Scientist: The target is a HAD family hydrolase from Bacillales. Its site spans several helices and neighbouring loops, and the binder is a 66-residue helical miniprotein.

Target sequence: MKAVVFDFDGTMLDTENLWYTETMNYLKETYDIDLPDEIYQQIIGTSEEPIIRYMMEATNGAFDKEAFLTTVAEACHLGQQSLGFRDGFKEFFEQVKANDFKIGLATSSGFDWIEPTLDRLGILADFETIQTADHVDEIKPHPALYLQAVEALGVKPEEAIAIEDSKNGALSAMQAGLKVYIVPNEATKNITFPKEATVVSSFAEINLK

Starting binder: MDIRQYFVSLMLEYLEKKYPELYEVYLKSKEKGDFNDFTKEMAKEHDNPEFFPLYHFYLNFSDFFQ

Computed backbone of the complex, before any changes:
């Protein structure tokens, strides 16, 4: 293998913990509610929409669903710019650098979104190519981002490893012909991934050789 | 229902009200079992300031839309 192409969203950063934190902050600040963890983590029972019922009862019918969605989404959008690496990612990234792999990025996010975070985390200069939503007509699961990344790195698709967390990302990299490792996060851990992709429980399990 | 699936349901209700043309593309994509058209239409909004937080929500939870 000659190159590693990283995904950004959900692979590099701990975005799932951000959604949890911002949801809890919003409910506490807006409604003075401490949402039970069992309601947040898994609301599976015989009754439909348990979170809606809980919120309507706790707020005496005052729960605003649209304001909840848009406010939490805005808070997560802003908070993502201060996130650190996912557990084990930095160690793996340093291993990739130490073994002289060509390093690319392929993301469905825009460049102006990811650039400040990559700079803050001190890895912006390590990417030989950065392929973003600004560079393609079609984002993941379309293969364009990964095809353009390997072309810019000057390697064949089969000589590159993709690091992903999601089904759409895995499909994108596979259709481009890369070897795919999936490191699921809390949002994606229960998804059925394509059988051609290698699913691992940590970045340390990825074989670069 | 996982809370992430609940957030997806809220976003779909929001799209129906505020972005009805995009919501129609979602419905057609769901009927086909192929979400490429919906993903393409979502990608047009990647630099829309009003939609930008929901676009990043979509990127993080796209598997729950299908």
């Amino acid at each position: 293998m000659k190159a590693v192409v990283f995904d950004f969203d959900g692979t590099m950063l701990d975005t799932e913990n951000l959604w949890y934190t911002e949801t809890m902050n919003y409910l506490k600040e807006t409604y003075d509610i401490d949402l039970p963890d069992e309601i947040y983590q898994q609301i599976i029972g015989t009754s439909e929409e348990p979170i809606i019922r809980y919120m309507m009862e706790a707020t005496n019918g005052a729960f605003d669903k649209e304001a909840f969605l848009t406010t939490v989404a805005e808070a997560c959008h802003l908070g993502q710019q201060s996130l650190g690496f996912r557990d084990g990612f930095k160690e793996f990234f340093e291993q990739v650098k130490a073994n002289d792999f060509k390093i690319g990025l392929a993301t469905s996010s825009g460049f102006d979104w990811i650039e400040p975070t990559l700079d803050r985390l001190g890895i912006l200069a390590d990417f030989e190519t950065i392929q973003t939503a600004d560079h393609v007509d079609e984002i993941k699961p379309h293969p364009a981002l990964y095809l353009q990344a390997v072309e810019a790195l000057g390697v064949k698709p089969e000589e590159a490893i993709a690091i992903e967390d999601s089904k759409n990302g895995a499909l994108s990299a596979m259709q481009a012909g890369l070897k795919v490792y999936i490191v699921p996060n809390e949002a994606t851990k229960n998804i059925t991934f394509p059988k051609e992709a290698t699913v691992v429980s940590s970045f340390a399990e990825i074989n670069l050789k | 229902m996982d809370i992430r699936q609940y957030f997806v349901s809220l976003m779909l209700e929001y799209l129906e009200k505020k972005y009805p043309e995009l919501y129609e593309v979602y419905l057609k994509s769901k009927e086909k079992g192929d979400f490429n058209d919906f993903t393409k239409e979502m990608a047009k909004e990647h630099d829309n300031p009003e939609f930008f937080p929901l676009y990043h929500f979509y990127l993080n939870f796209s598997d729950f839309f299908q």

Colleague: All the structures and effects here are computed predictions, with no binding measurements behind them.

Scientist: Take each variant against its parent, the best binder so far. Does Ala43 to Tyr compromise recognition of the target?

Colleague: No, predicted recognition is about the same. In helix 3, alanine rests against target Ile139. Tyrosine keeps that contact and adds hydrogen bonds to the target backbone at Ala133 and Val136, without evident benefit. Alanine stays.

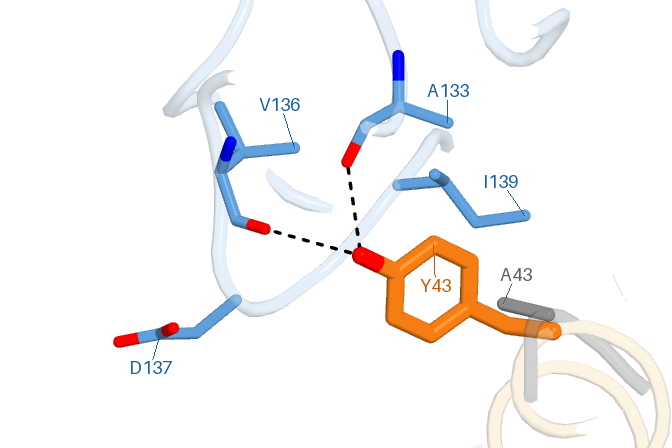
Ala43 to Tyr near target Ala133, Val136 and Ile139, with the old side chain gray, the new one orange and target residues blue. Each close-up shows one of several predicted models, with close polar atoms joined by dashes; the description keeps to bonds found in a majority of the models.

Scientist: Can the Leu59 to Glu variant out-bind the parent?

Colleague: No, it is predicted to fall short. Leucine, in helix 4, lies against target Ser108 and Ser109, whereas the variant has no reliable placement. Partly burying a charge there may be costly.

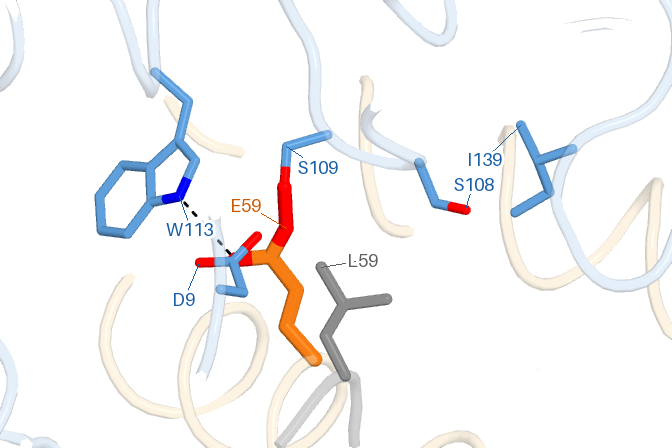
Leu59 to Glu near target Ser108, Ser109 and Trp113.

Scientist: Does Phe7 to Trp make a better or a worse binder?

Colleague: A worse one, by prediction. This helix 1 phenylalanine nestles among target Trp19, Phe68 and Val72. With tryptophan the pose is uncertain, perhaps because the larger ring crowds that hydrophobic patch.

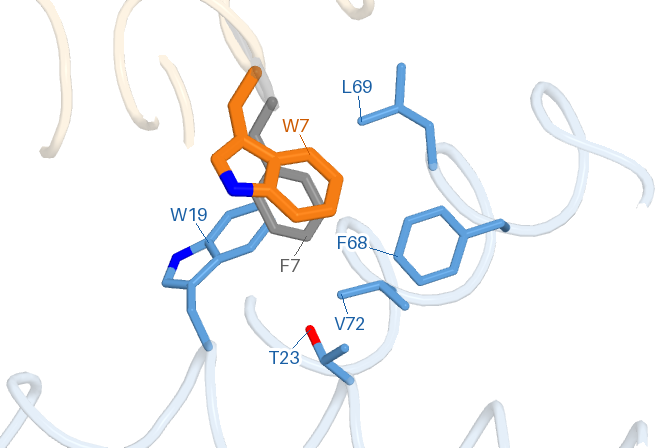
Phe7 to Trp near target Trp19, Phe68 and Val72.

Scientist: Do Leu54 to Arg and Asp63 to Glu together compromise recognition?

Colleague: Yes, modelled recognition suffers. Along helix 4, Leu54 touches target Leu69, while Asp63 hydrogen-bonds to the backbone of target Lys167. The variant has no dependable pose. Either charging a hydrophobic contact or lengthening the acid could be responsible.

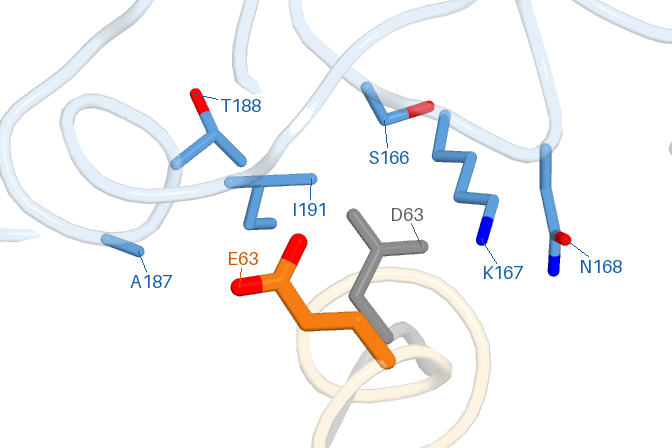
Asp63 to Glu, overlaid on the parent's pose, near target Lys167, Asn168 and Ile191.

Scientist: Can Thr39 to Ile with Asn60 to Pro out-bind the parent?

Colleague: No, it is expected to bind less well. Thr39 in helix 3 meets target Ile139, and Asn60 only grazes the target around Asp9 and Trp19. Proline may disrupt helix 4, but the variant's placement is unclear and neither mutation is tested alone.

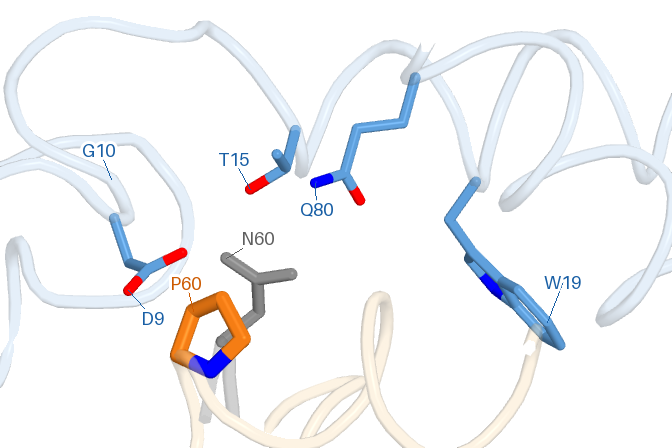
Asn60 to Pro near target Asp9, Thr15 and Trp19.

Scientist: Is the binder better or worse with Tyr14 to Asn and Tyr55 to Trp?

Colleague: Worse, as computed, and without a trustworthy pose. Tyr14 in helix 1 covers target Glu66, Leu69 and Thr70; Tyr55 in helix 4 hydrogen-bonds to the backbone of target Ser108. Asparagine offers less surface and tryptophan lacks the hydroxyl, so either might hurt.

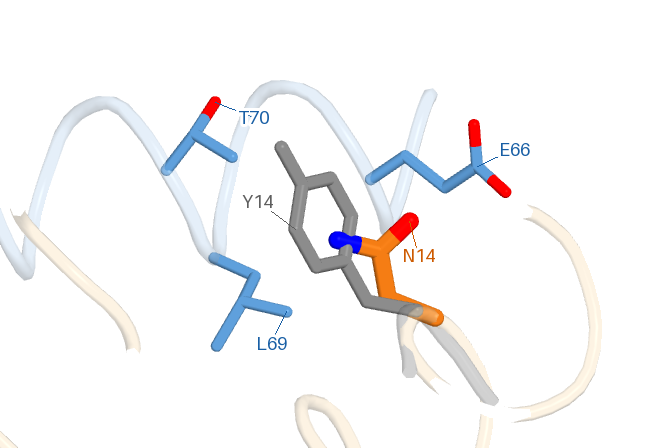
Tyr14 to Asn near target Glu66, Leu69 and Thr70.

Scientist: Does His46 to Lys compromise recognition?

Colleague: No, predicted recognition is essentially unaffected. This loop residue still touches target Ala133 and trades a hydrogen bond with target Asp134 for a salt bridge, apparently an even exchange. The starting design remains the parent.

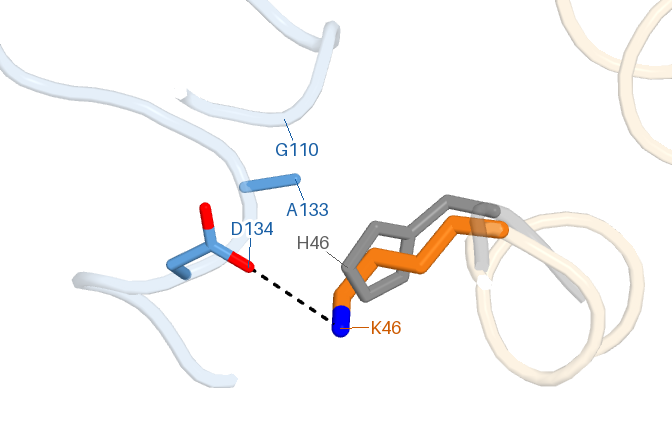
His46 to Lys near target Ala133 and Asp134.

Scientist: Can Lys40 to Arg with Phe52 to Ser out-bind it?

Colleague: Yes, the prediction says it can. Lys40 in helix 3 hardly reaches target Glu138, whereas arginine forms a salt bridge with it. In helix 4, serine replaces ring packing against target His77 with a hydrogen bond, and binder His56 also bonds to that histidine. Either polar pairing may help, and both mutations carry forward.

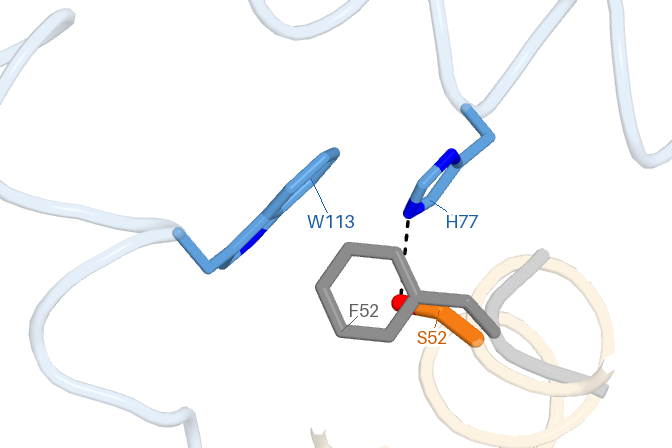
Phe52 to Ser near target His77 and Trp113.

Scientist: Does Arg4 to Ala make this new parent better or worse?

Colleague: Far worse in predicted binding. This helix 1 arginine leans on target Glu186, and with alanine the binder cannot be placed with confidence. That one contact hardly explains so large a drop. The parent is unchanged.

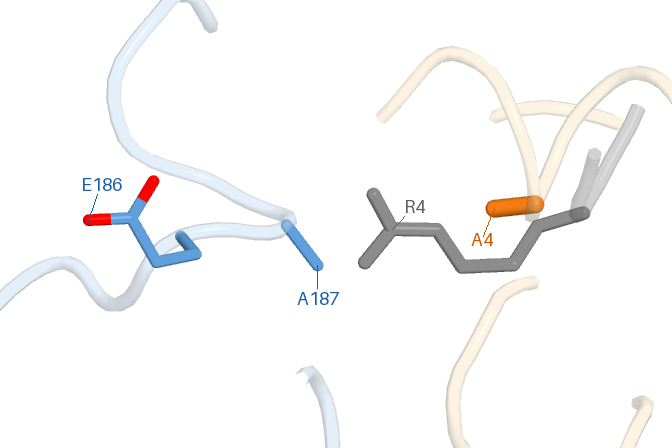
Arg4 to Ala near target Glu186 and Ala187.

Scientist: Do Asp2 to Ser and Tyr6 to Leu compromise recognition?

Colleague: No, modelled recognition improves. In the opening loop, serine settles against target Ile43, which aspartate only brushes. In helix 1, leucine keeps tyrosine's contacts with target Ile51 and Ile52, exchanging target Glu48 and Phe68 for Glu49. Binder His56 loses its hydrogen bond to target His77. Shedding a negative charge may suit this acidic region, or leucine may fit the isoleucines better. Both mutations are kept.

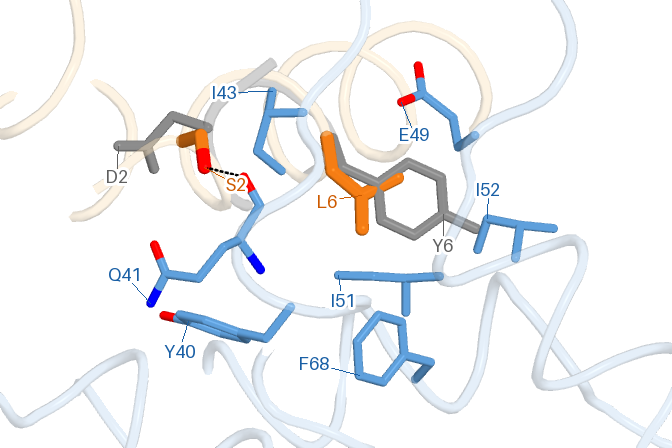
Asp2 to Ser and Tyr6 to Leu near target Ile43, Ile51 and Ile52.

Scientist: Can Arg4 to Ala, made on this background, out-bind its parent?

Colleague: Yes, here it is predicted to, and it carries forward. Arginine touches target Glu186 and Ala187, while alanine has no consistent partner. Elsewhere, binder Leu6 gains target Phe68, and binder Asp63 bonds to the backbone of target Lys167. The two backgrounds differ only at positions 2 and 6, so those mutations may seat helix 1 in a way that no longer needs arginine.

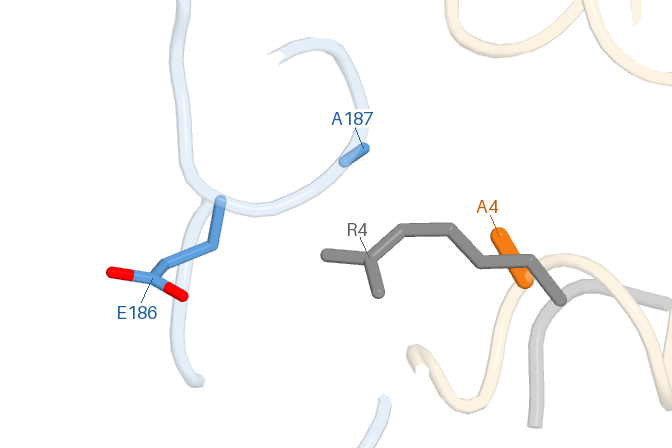
Arg4 to Ala beside target Glu186 and Ala187.

Scientist: Do Pro53 to Gln and Tyr55 to Thr give a better or a worse binder?

Colleague: A worse one, as modelled. In helix 4, glutamine retains proline's contacts with target Ala73, Glu74 and His77, but threonine loses tyrosine's hold on target Ser108 and Ile139. Binder Arg40 loses its salt bridge and His56 its bond to target Trp113. New hydrogen bonds from binder Ile3 and Asn36 apparently cannot compensate, though neither mutation can be blamed alone.

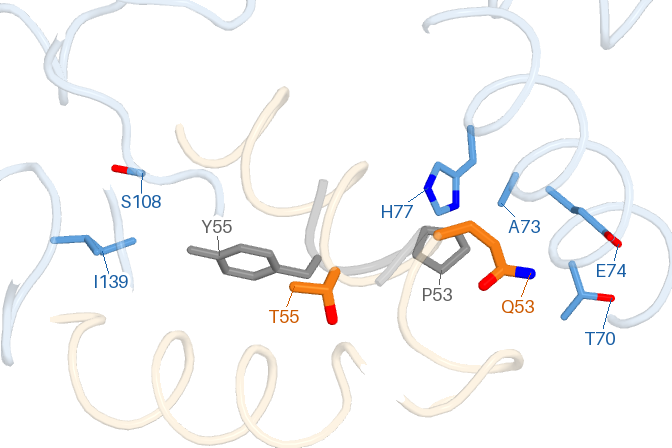
Pro53 to Gln and Tyr55 to Thr near target Ala73, His77, Ser108 and Ile139.

Scientist: Does Phe64 to Leu compromise recognition?

Colleague: No, computed recognition stays comparable. Both side chains reach target Ala187 from helix 4, suggesting that a smaller hydrophobic group suffices, even though a salt bridge and a hydrogen bond disappear elsewhere. Phenylalanine stays.

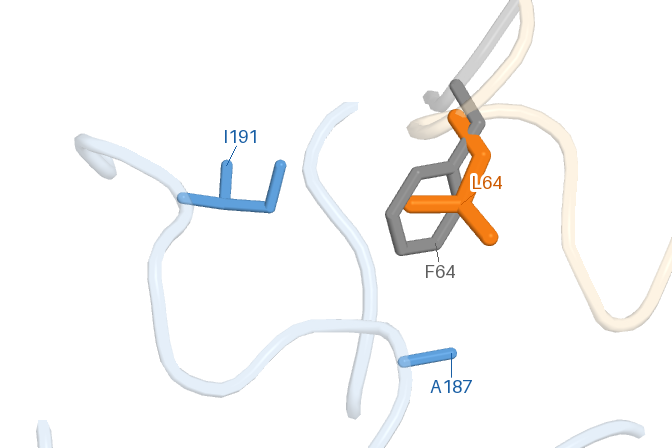
Phe64 to Leu near target Ala187 and Ile191.

Scientist: Can His46 to Lys out-bind the current parent?

Colleague: Yes, it is expected to, and lysine is kept. Histidine touches target Ala133 and bonds to target Asp134, which lysine only skims. Binder Arg40, Tyr55 and His56 also lose polar contacts. Meanwhile, binder Met1 gains a backbone hydrogen bond with target Ile44 and lies against target Thr46 and Ser47. The local contacts don't explain the gain; a shift in overall seating might.

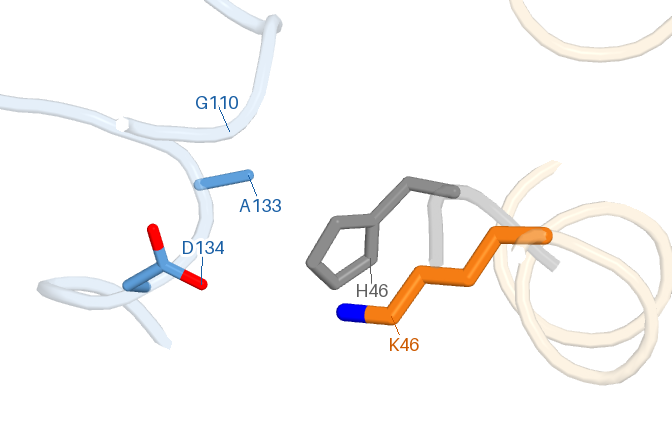
His46 to Lys beside target Gly110, Ala133 and Asp134.

Scientist: Does Phe57 to Ile leave the binder better or worse?

Colleague: Worse, by prediction. From helix 4, isoleucine still meets target Trp19 and adds target Ala73. Binder Arg40 and Tyr55 recover their polar contacts, but Met1 and Ile3 lose some packing. An aromatic ring may be the better partner for that tryptophan.

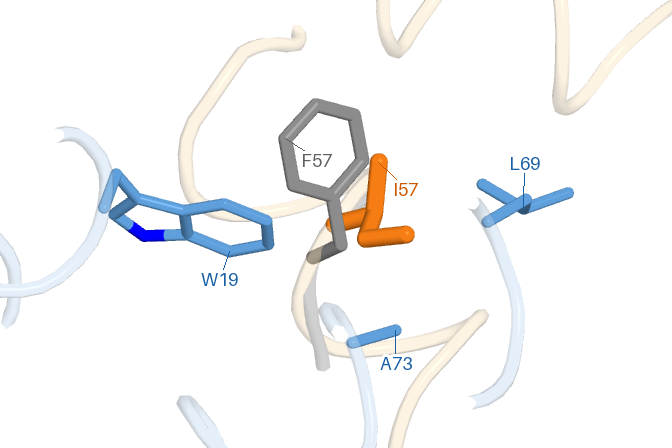
Phe57 to Ile near target Trp19, Leu69 and Ala73.

Scientist: Which design is best overall?

Colleague: The one carrying Ser2, Ala4, Leu6, Arg40, Lys46 and Ser52. It is predicted to bind far better than the start, with a confidently modelled interface.

Final binder: MSIAQLFVSLMLEYLEKKYPELYEVYLKSKEKGDFNDFTREMAKEKDNPEFSPLYHFYLNFSDFFQ

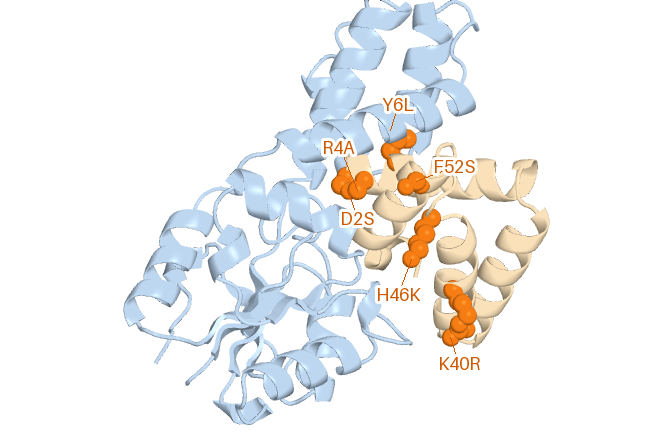
The final complex, with the target pale blue, the binder pale orange and side chains that differ from the start as orange spheres.

Scientist: What does this target want from a binder?

Colleague: The predictions favor an interface carried by binder helices 1 and 4. Phe7, Leu10, Tyr14, Leu54 and Phe57 cover the hydrophobic surface around target Trp19, Phe68 and Leu69, with phenylalanine preferred over tryptophan at 7 and isoleucine at 57. Leucine is favored over glutamate at 59, beside target Ser108, while 64 accepts phenylalanine or leucine.

Around that core, they favor Ser2 with Leu6, and Arg40 with Ser52, each supported only as a pair. Small Ala4 and positively charged Lys46 help only on a suitable background. The paired changes to avoid are Arg54 with Glu63, Ile39 with a helical Pro60, Asn14 with Trp55, and Gln53 with Thr55. An added hydrogen bond or salt bridge does not by itself ensure better predicted binding.